# Reading an antibody interface with a YraN family protein

The starting design is an antibody Fv directed at a YraN family protein from a Bacteroidota bacterium. Numbering runs sequentially along each chain, without an antibody numbering scheme.

Target: MGPYGEALAAAYLRTQGYRLLFQNWRSGPHEIDLIAWHQGELAFIEVRTVSAHAPSPPETSIGPSKQAALHRAIQHFLQENPAYSALPARIDIVAIRLTHPPEVVLLPDAFR

Starting design: VH: QVQLQQSGADLVRPGASVKLSCTASGFTSTFYYMHWVKQRPEQGLEWIGRILPANGDIKYAPKFQDKATLTADTSSNTAYLQLSSLTSEDTAVYYCGRVLSKKSWGQGTTLTVSS VL: DIVMTQSQKLMSTSVGDRVSITCKASQIVGDFVAWYQQKPGQSPKPLIYLADDRNTGVPDRFTGSGSGTDFTLTINNVQSDDLADYFCLQMKTDPLTFGAGTKLELK

This is the structural model for those sequences.
Amino acid sequence: MGPYGEALAAAYLRTQGYRLLFQNWRSGPHEIDLIAWHQGELAFIEVRTVSAHAPSPPETSIGPSKQAALHRAIQHFLQENPAYSALPARIDIVAIRLTHPPEVVLLPDAFR
Amino acid sequence: QVQLQQSGADLVRPGASVKLSCTASGFTSTFYYMHWVKQRPEQGLEWIGRILPANGDIKYAPKFQDKATLTADTSSNTAYLQLSSLTSEDTAVYYCGRVLSKKSWGQGTTLTVSS
Amino acid sequence: DIVMTQSQKLMSTSVGDRVSITCKASQIVGDFVAWYQQKPGQSPKPLIYLADDRNTGVPDRFTGSGSGTDFTLTINNVQSDDLADYFCLQMKTDPLTFGAGTKLELK
Repeated sequence: MGPYGEALAAAYLRTQGYRLLFQNWRSGPHEIDLIAWHQGELAFIEVRTVSAHAPSPPETSIGPSKQAALHRAIQHFLQENPAYSALPARIDIVAIRLTHPPEVVLLPDAFR
Repeated sequence: QVQLQQSGADLVRPGASVKLSCTASGFTSTFYYMHWVKQRPEQGLEWIGRILPANGDIKYAPKFQDKATLTADTSSNTAYLQLSSLTSEDTAVYYCGRVLSKKSWGQGTTLTVSS
Repeated sequence: DIVMTQSQKLMSTSVGDRVSITCKASQIVGDFVAWYQQKPGQSPKPLIYLADDRNTGVPDRFTGSGSGTDFTLTINNVQSDDLADYFCLQMKTDPLTFGAGTKLELK
């Protein structure tokens, strides 16, 4: 899904008052889908898509390996962008069920 | 919430070294830096540097490059500030903080360097 | 190093007054400025971050404004509990640097 899901998430987040700072940030092996400012925090956003008939809600928690990879990507982002290193930060999930129309669920501060 | 507990006040002689500690309790993420700040009444607040405990990334303010050494022990959630070759100019309160802009800092450690 | 200048070292005021504490950066720092309150014997407490975002629990009579190089902390309807030192901090560029502080006291 990639580009379609991320574009949908970005559009949705703007309607929710997020100020997008980076989209598809990449550095070496590290990737972060979206980075935004929202409600006084730097939000690192993971976008997830699931099929329309998936048995569980799209907001299902991310497994430990993916969480660790995201944490390492965030660490690297802060090393390269030190202006953000002393700001409050959180991880959000935007989960998209590919129904017609798509269902979008925003989970702020989804895990740490 | 993260709470930061700093080591107690210390009185040391000039020329010695000292190691101050800052222990985080509660939930901590692997992407938060620990920052250190020095405060003297006449000189105000001075940023010493930061360390990312998860991978050991460190940045020092140039003024403290040869004075301070930052280390961390992830198993105990403790960060350390070591100060070497102490002089009266090192007499100060030293604070730690994870998010300087939003969360409270540690309670501070008073260091007195006196002959 | 970016110098953060608070031109007023001491401000005398009365309960109910409006005061403005200024902070000027020697280089453009965008919105990467925070404001702190410190009372005697206590660690600094963050009030405002990213120039104008109020921390949770900070009364709305505290307002941050400015961008680029010129920043202001405004306290409306000053209360006796607001008597403290106030510092700005820039976080745009290493090393992080603080203003020298402004002490607010009652007349």

Heavy-chain CDR-H1 lies against the target helix bearing H71 and Q75 and the strand at A89. CDR-H2 meets target Q75 and Q79, CDR-H3 covers target A86 to P88, and the light chain reaches target W37, Y84 and L87. All structures and binding effects here come from computation rather than measurement. Each candidate is compared with the parent sequence, the best design so far.

## Candidate 1

Problem: If I introduce heavy-chain T28N + Y32N and light-chain M91I, does predicted binding go down?

Solution: No, it goes up. In CDR-H1, heavy-chain T28 has no steady contact, whereas N28 hydrogen-bonds to the backbone of target R112. Heavy-chain N32 keeps tyrosine's bond to the target A89 backbone and nestles closer. In CDR-L3, light-chain I91 trades target L87 for A86. Short amides plausibly suit exposed backbone, though no mutation can be credited alone. This becomes the parent sequence.

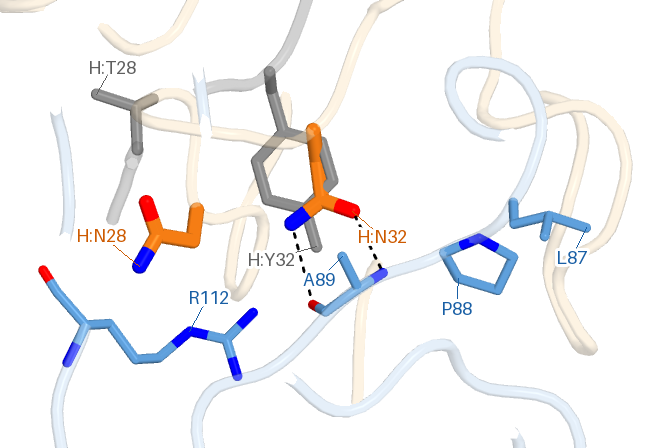
Heavy-chain Y32N + T28N near target L87, P88, A89 and R112, with old side chains gray, new ones orange and target residues blue. Each close-up shows one of several predicted models, with close polar atoms joined by dashes; a bond that most other predictions lack is treated as absent in the text.

## Candidate 2

Problem: Is predicted binding preserved in the light-chain I91T variant?

Solution: Yes, essentially preserved. Isoleucine rests against target A86, while the smaller, polar threonine only grazes target P82, A83 and A86. Heavy-chain L100 picks up target A86, perhaps compensating. The parent sequence stays.

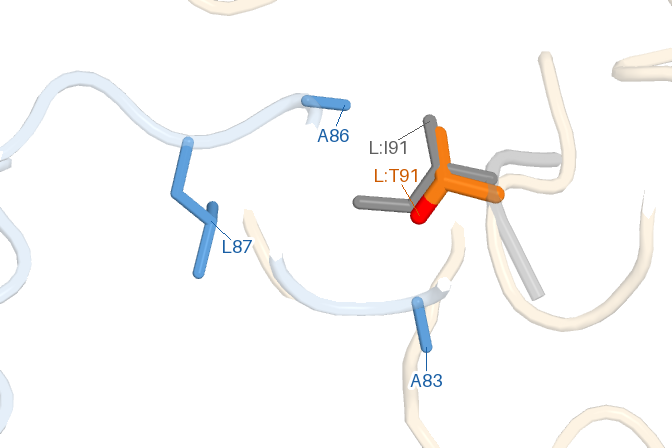
Light-chain I91T near target A83, A86 and L87.

## Candidate 3

Problem: True or false: relative to the parent sequence, heavy-chain V99L + light-chain L50F is predicted to favor binding.

Solution: False; modelled binding is about the same. Heavy-chain L99 in CDR-H3 meets target A86 more fully than valine does, and light-chain F50 in CDR-L2 leans on target W37 just as leucine does. The added hydrophobic bulk seems tolerated but unrewarded, and neither mutation is kept.

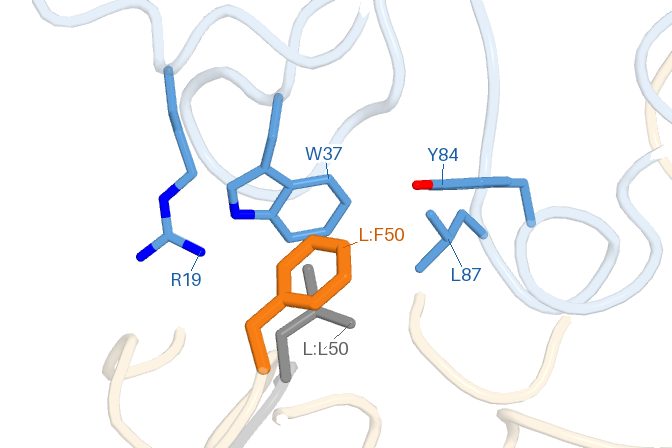
Light-chain L50F near target R19, W37, Y84 and L87.

## Candidate 4

Problem: Could you say whether heavy-chain G26D + T30L + L52S is a favorable change for predicted binding?

Solution: No, it is strongly unfavorable. Heavy-chain L30 still touches target H71 but loses the bond from its own backbone to target Q75. Heavy-chain S52 gives up leucine's faint contact with Q75, and position 26 has no steady contact either way. Heavy-chain F31, N32 and H35 also lose interactions, suggesting that CDR-H1 sits less well. The parent sequence stays.

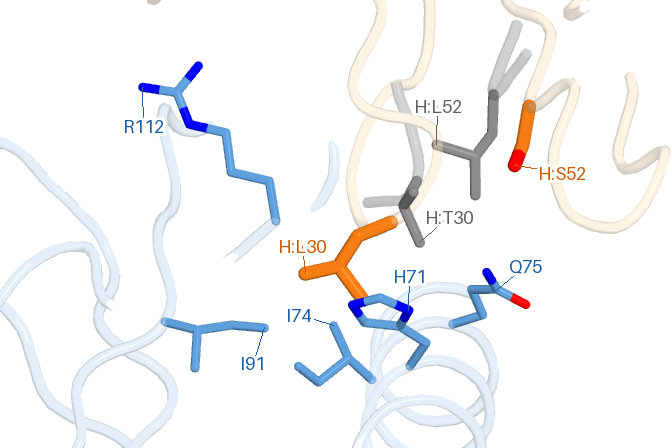
Heavy-chain T30L + L52S near target H71, I74, Q75, I91 and R112.

## Candidate 5

Problem: Is predicted binding enhanced by heavy-chain G26D + T30V + N55L?

Solution: No, it is greatly diminished. Heavy-chain V30 stays against target H71 but also loses the backbone bond to Q75. Heavy-chain L55 contacts target Q75 more firmly than asparagine does, and D26 brushes target R112, while contacts with target Q79 and P88 are lost elsewhere. Candidate 4 shares both G26D and a hydrophobic residue at heavy-chain 30, so either could be responsible. Nothing carries forward.

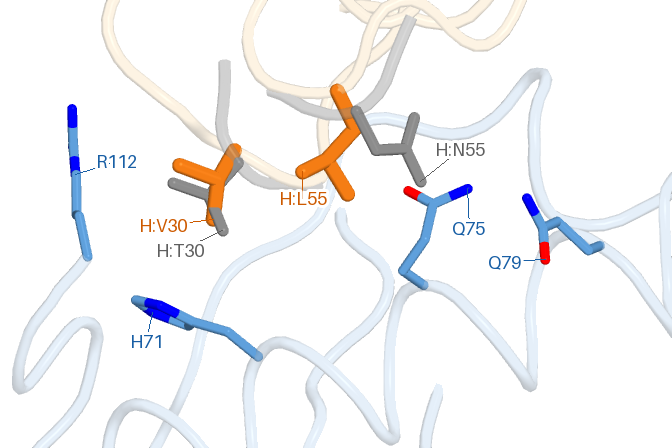
Heavy-chain T30V + N55L near target H71, Q75, Q79 and R112.

## Candidate 6

Problem: What does heavy-chain F31I do to predicted binding?

Solution: It strengthens it. Isoleucine gives up the ring's contact with target H71 but keeps I74, A89, R90 and I91, a largely nonpolar patch between helix and strand. Heavy-chain N28 now hydrogen-bonds to target H71 and the F111 backbone. The smaller side chain probably fills the patch while letting the loop settle. This is the new parent sequence.

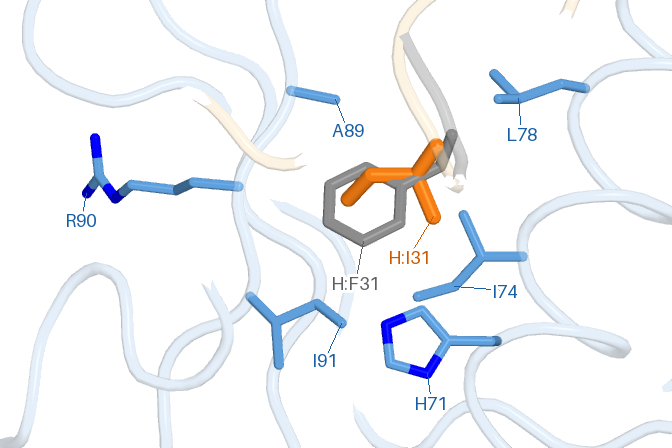
Heavy-chain F31I near target H71, I74, L78, A89, R90 and I91.

## Candidate 7

Problem: If I introduce heavy-chain L52K + light-chain Y49H, does predicted binding go down?

Solution: Yes, it drops sharply. Heavy-chain K52 replaces leucine's packing against target Q75 with a hydrogen bond. In the framework, light-chain H49 keeps target W37 but loses G40. Polar contacts form elsewhere, including a salt bridge from heavy-chain R98 to target E41, yet heavy-chain N28 lets go of target H71 and F111. The new bonds apparently cannot repay those losses, and the parent sequence stays.

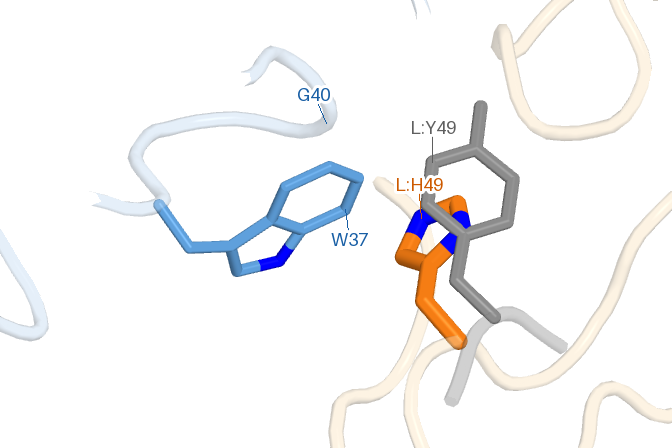
Light-chain Y49H near target W37 and G40.

## Candidate 8

Problem: Is predicted binding preserved in the heavy-chain L52F + L100V variant?

Solution: No, it is reduced. Heavy-chain F52 adds target L78 to leucine's Q75 contact, and V100 adds target A86 to L87. Heavy-chain D57 loses target Q79, but the contacts do not clearly explain the decline. Both mutations are dropped.

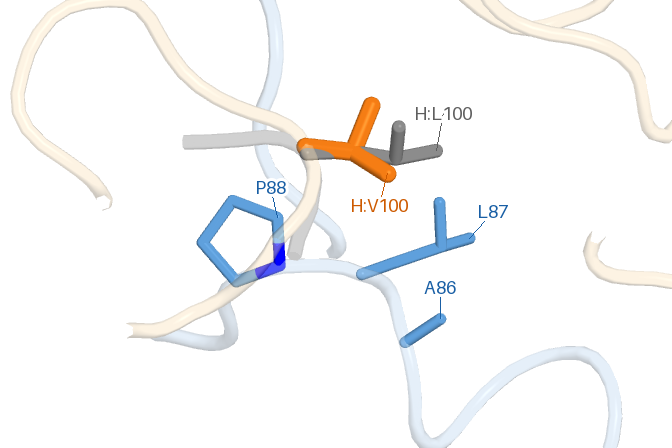
Heavy-chain L100V near target A86, L87 and P88.

## Candidate 9

Problem: True or false: heavy-chain I31D + H35V + R50Y is predicted to favor binding.

Solution: False; it is predicted to disfavor binding strongly, and the complex cannot be modelled reliably. In the parent sequence, heavy-chain I31 fills the patch around target I74 and I91, while H35 and R50 hydrogen-bond to target S85. Aspartate would put a charge in that patch, and valine cannot form histidine's bond. These are plausible causes, none isolated. The parent sequence stays.

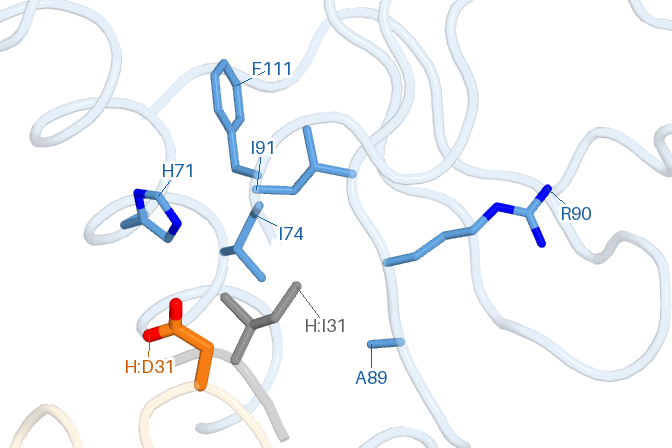
Heavy-chain I31D, laid onto the parent sequence's pose, near target H71, I74, A89, R90, I91 and F111.

## Candidate 10

Problem: Is heavy-chain T30S + S101G a favorable change for predicted binding?

Solution: Yes, favorable. Heavy-chain S30 loses threonine's hydrogen bond to target H71 but keeps the backbone bond to Q75. In CDR-H3, heavy-chain G101 only skims target G40 and P88, where serine sits against P88. The contacts do not explain the gain, though smaller residues may ease the loops' fit. Both mutations enter the parent sequence.

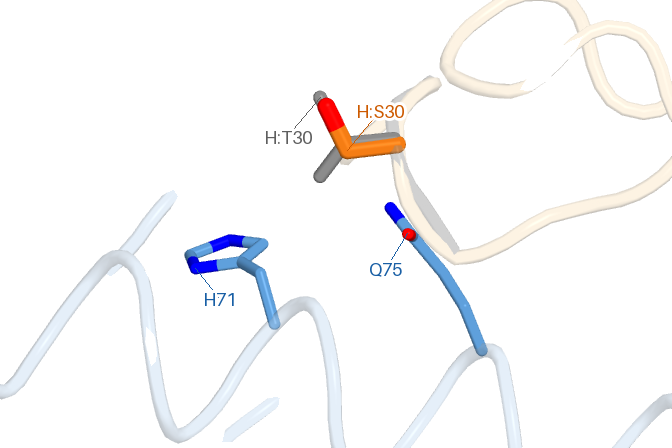
Heavy-chain T30S near target H71 and Q75.

## Candidate 11

Problem: Is predicted binding enhanced by heavy-chain D57Y + V99L and light-chain D31N?

Solution: No, it is essentially unaltered. Heavy-chain Y57 lies against target Q79 as aspartate does, so charge there seems dispensable. Heavy-chain L99 loses valine's contact with target A86, and light-chain N31 in CDR-L1 loses a marginal one with target R19. None is adopted.

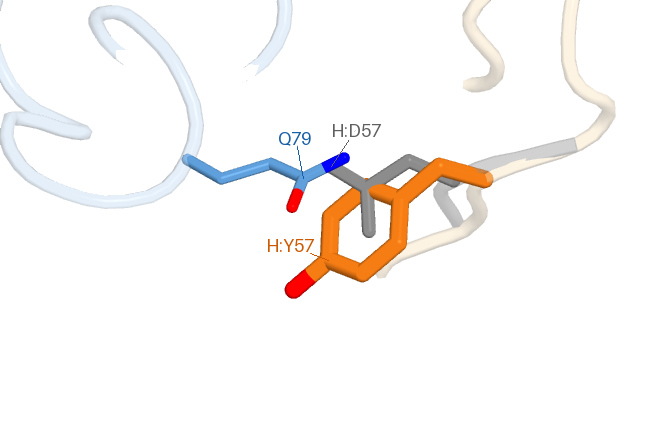
Heavy-chain D57Y near target Q79.

## Candidate 12

Problem: What does heavy-chain H35L do to predicted binding?

Solution: It weakens it. Leucine keeps the contact with target A86 but cannot reproduce histidine's hydrogen bond to the target S85 backbone. Heavy-chain N28 also loses target H71 and F111, suggesting that histidine helps position the whole loop. The parent sequence stays.

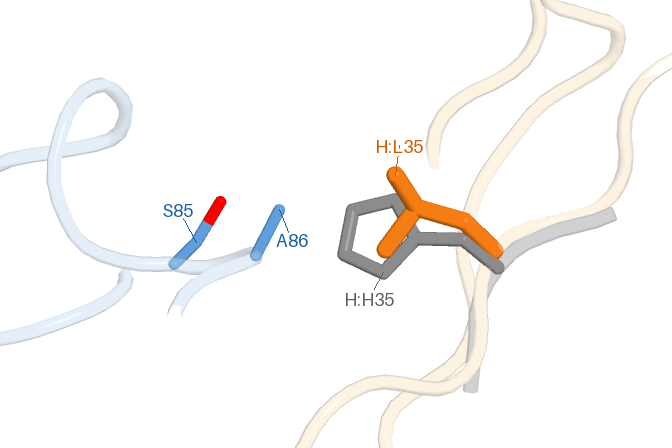
Heavy-chain H35L near target S85 and A86.

## Candidate 13

Problem: If I introduce heavy-chain N32H, does predicted binding go down?

Solution: Yes, it drops. Histidine keeps the bond to the target A89 backbone and adds contact with P88, but heavy-chain N28 loses target F111. Tyrosine, asparagine and histidine all make the A89 bond, so asparagine's advantage here may be its compactness. It remains in the parent sequence.

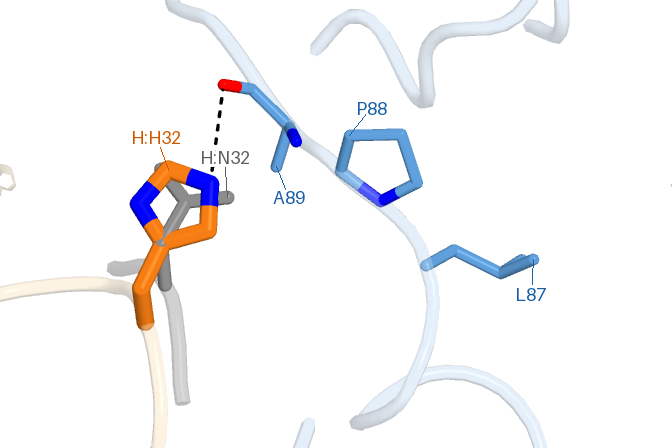
Heavy-chain N32H near target L87, P88 and A89.

## Candidate 14

Problem: Is predicted binding preserved with heavy-chain V99L + light-chain D31E?

Solution: Yes, essentially preserved. Heavy-chain L99 again loses target A86, and light-chain E31, though longer than aspartate, still only brushes target R19. Neither contact appears to matter much, and the parent sequence stays.

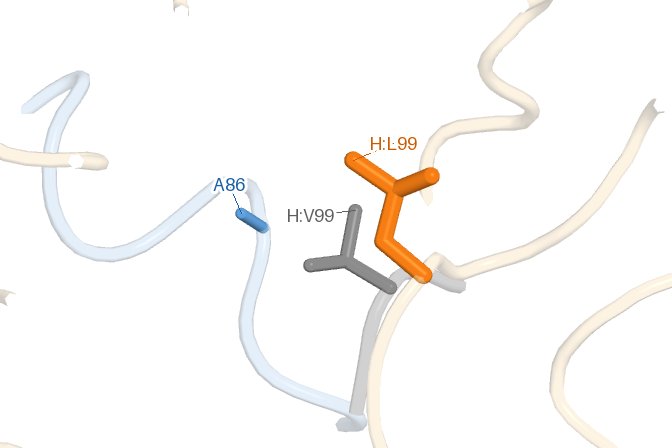
Heavy-chain V99L near target A86.

## Candidate 15

Problem: True or false: heavy-chain S30N is predicted to favor binding.

Solution: False; modelled binding holds steady. Asparagine adds contact with target H71 and keeps the backbone bond to Q75. That bond, shared by threonine, serine and asparagine, seems to count for more than touching H71. Serine stays.

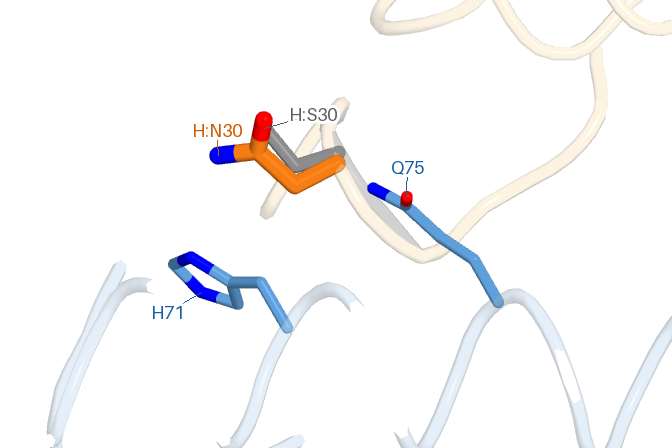
Heavy-chain S30N near target H71 and Q75.

## What the target wants

The best design is candidate 10, carrying heavy-chain T28N + T30S + F31I + Y32N + S101G and light-chain M91I. It is predicted to bind far better than the start, with a confidently modelled interface.

Final design: VH: QVQLQQSGADLVRPGASVKLSCTASGFNSSINYMHWVKQRPEQGLEWIGRILPANGDIKYAPKFQDKATLTADTSSNTAYLQLSSLTSEDTAVYYCGRVLGKKSWGQGTTLTVSS VL: DIVMTQSQKLMSTSVGDRVSITCKASQIVGDFVAWYQQKPGQSPKPLIYLADDRNTGVPDRFTGSGSGTDFTLTINNVQSDDLADYFCLQIKTDPLTFGAGTKLELK

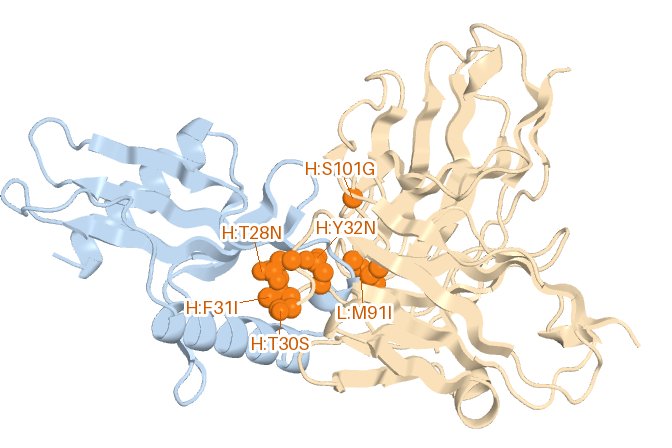
The whole final complex, with the target pale blue, the binder pale orange and side chains that differ from the start as orange spheres.

The predictions favor an interface centered on heavy-chain CDR-H1. They favor asparagine at 28 for target H71 and F111, a small polar residue at 30 with its backbone bonded to target Q75, and isoleucine at 31 against target I74 and I91. Compact asparagine at heavy-chain 32 and histidine at 35 hold the target backbone at A89 and S85.

Around this core, the favored design keeps heavy-chain L52 against target Q75, CDR-H3 over target A86 and P88, and light-chain Y49, L50 and D53 at target W37. Heavy-chain 57 and 99 and light-chain 31, 50 and 91 tolerate the substitutions tried.

The predictions disfavor leucine at heavy-chain 35 and rings at heavy-chain 31 or 32. On evidence from combinations only, they also caution against heavy-chain G26D, hydrophobic residues at 30, charge at 31 and replacing L52. Extra contacts often bring no predicted gain, especially when CDR-H1 loses its hold.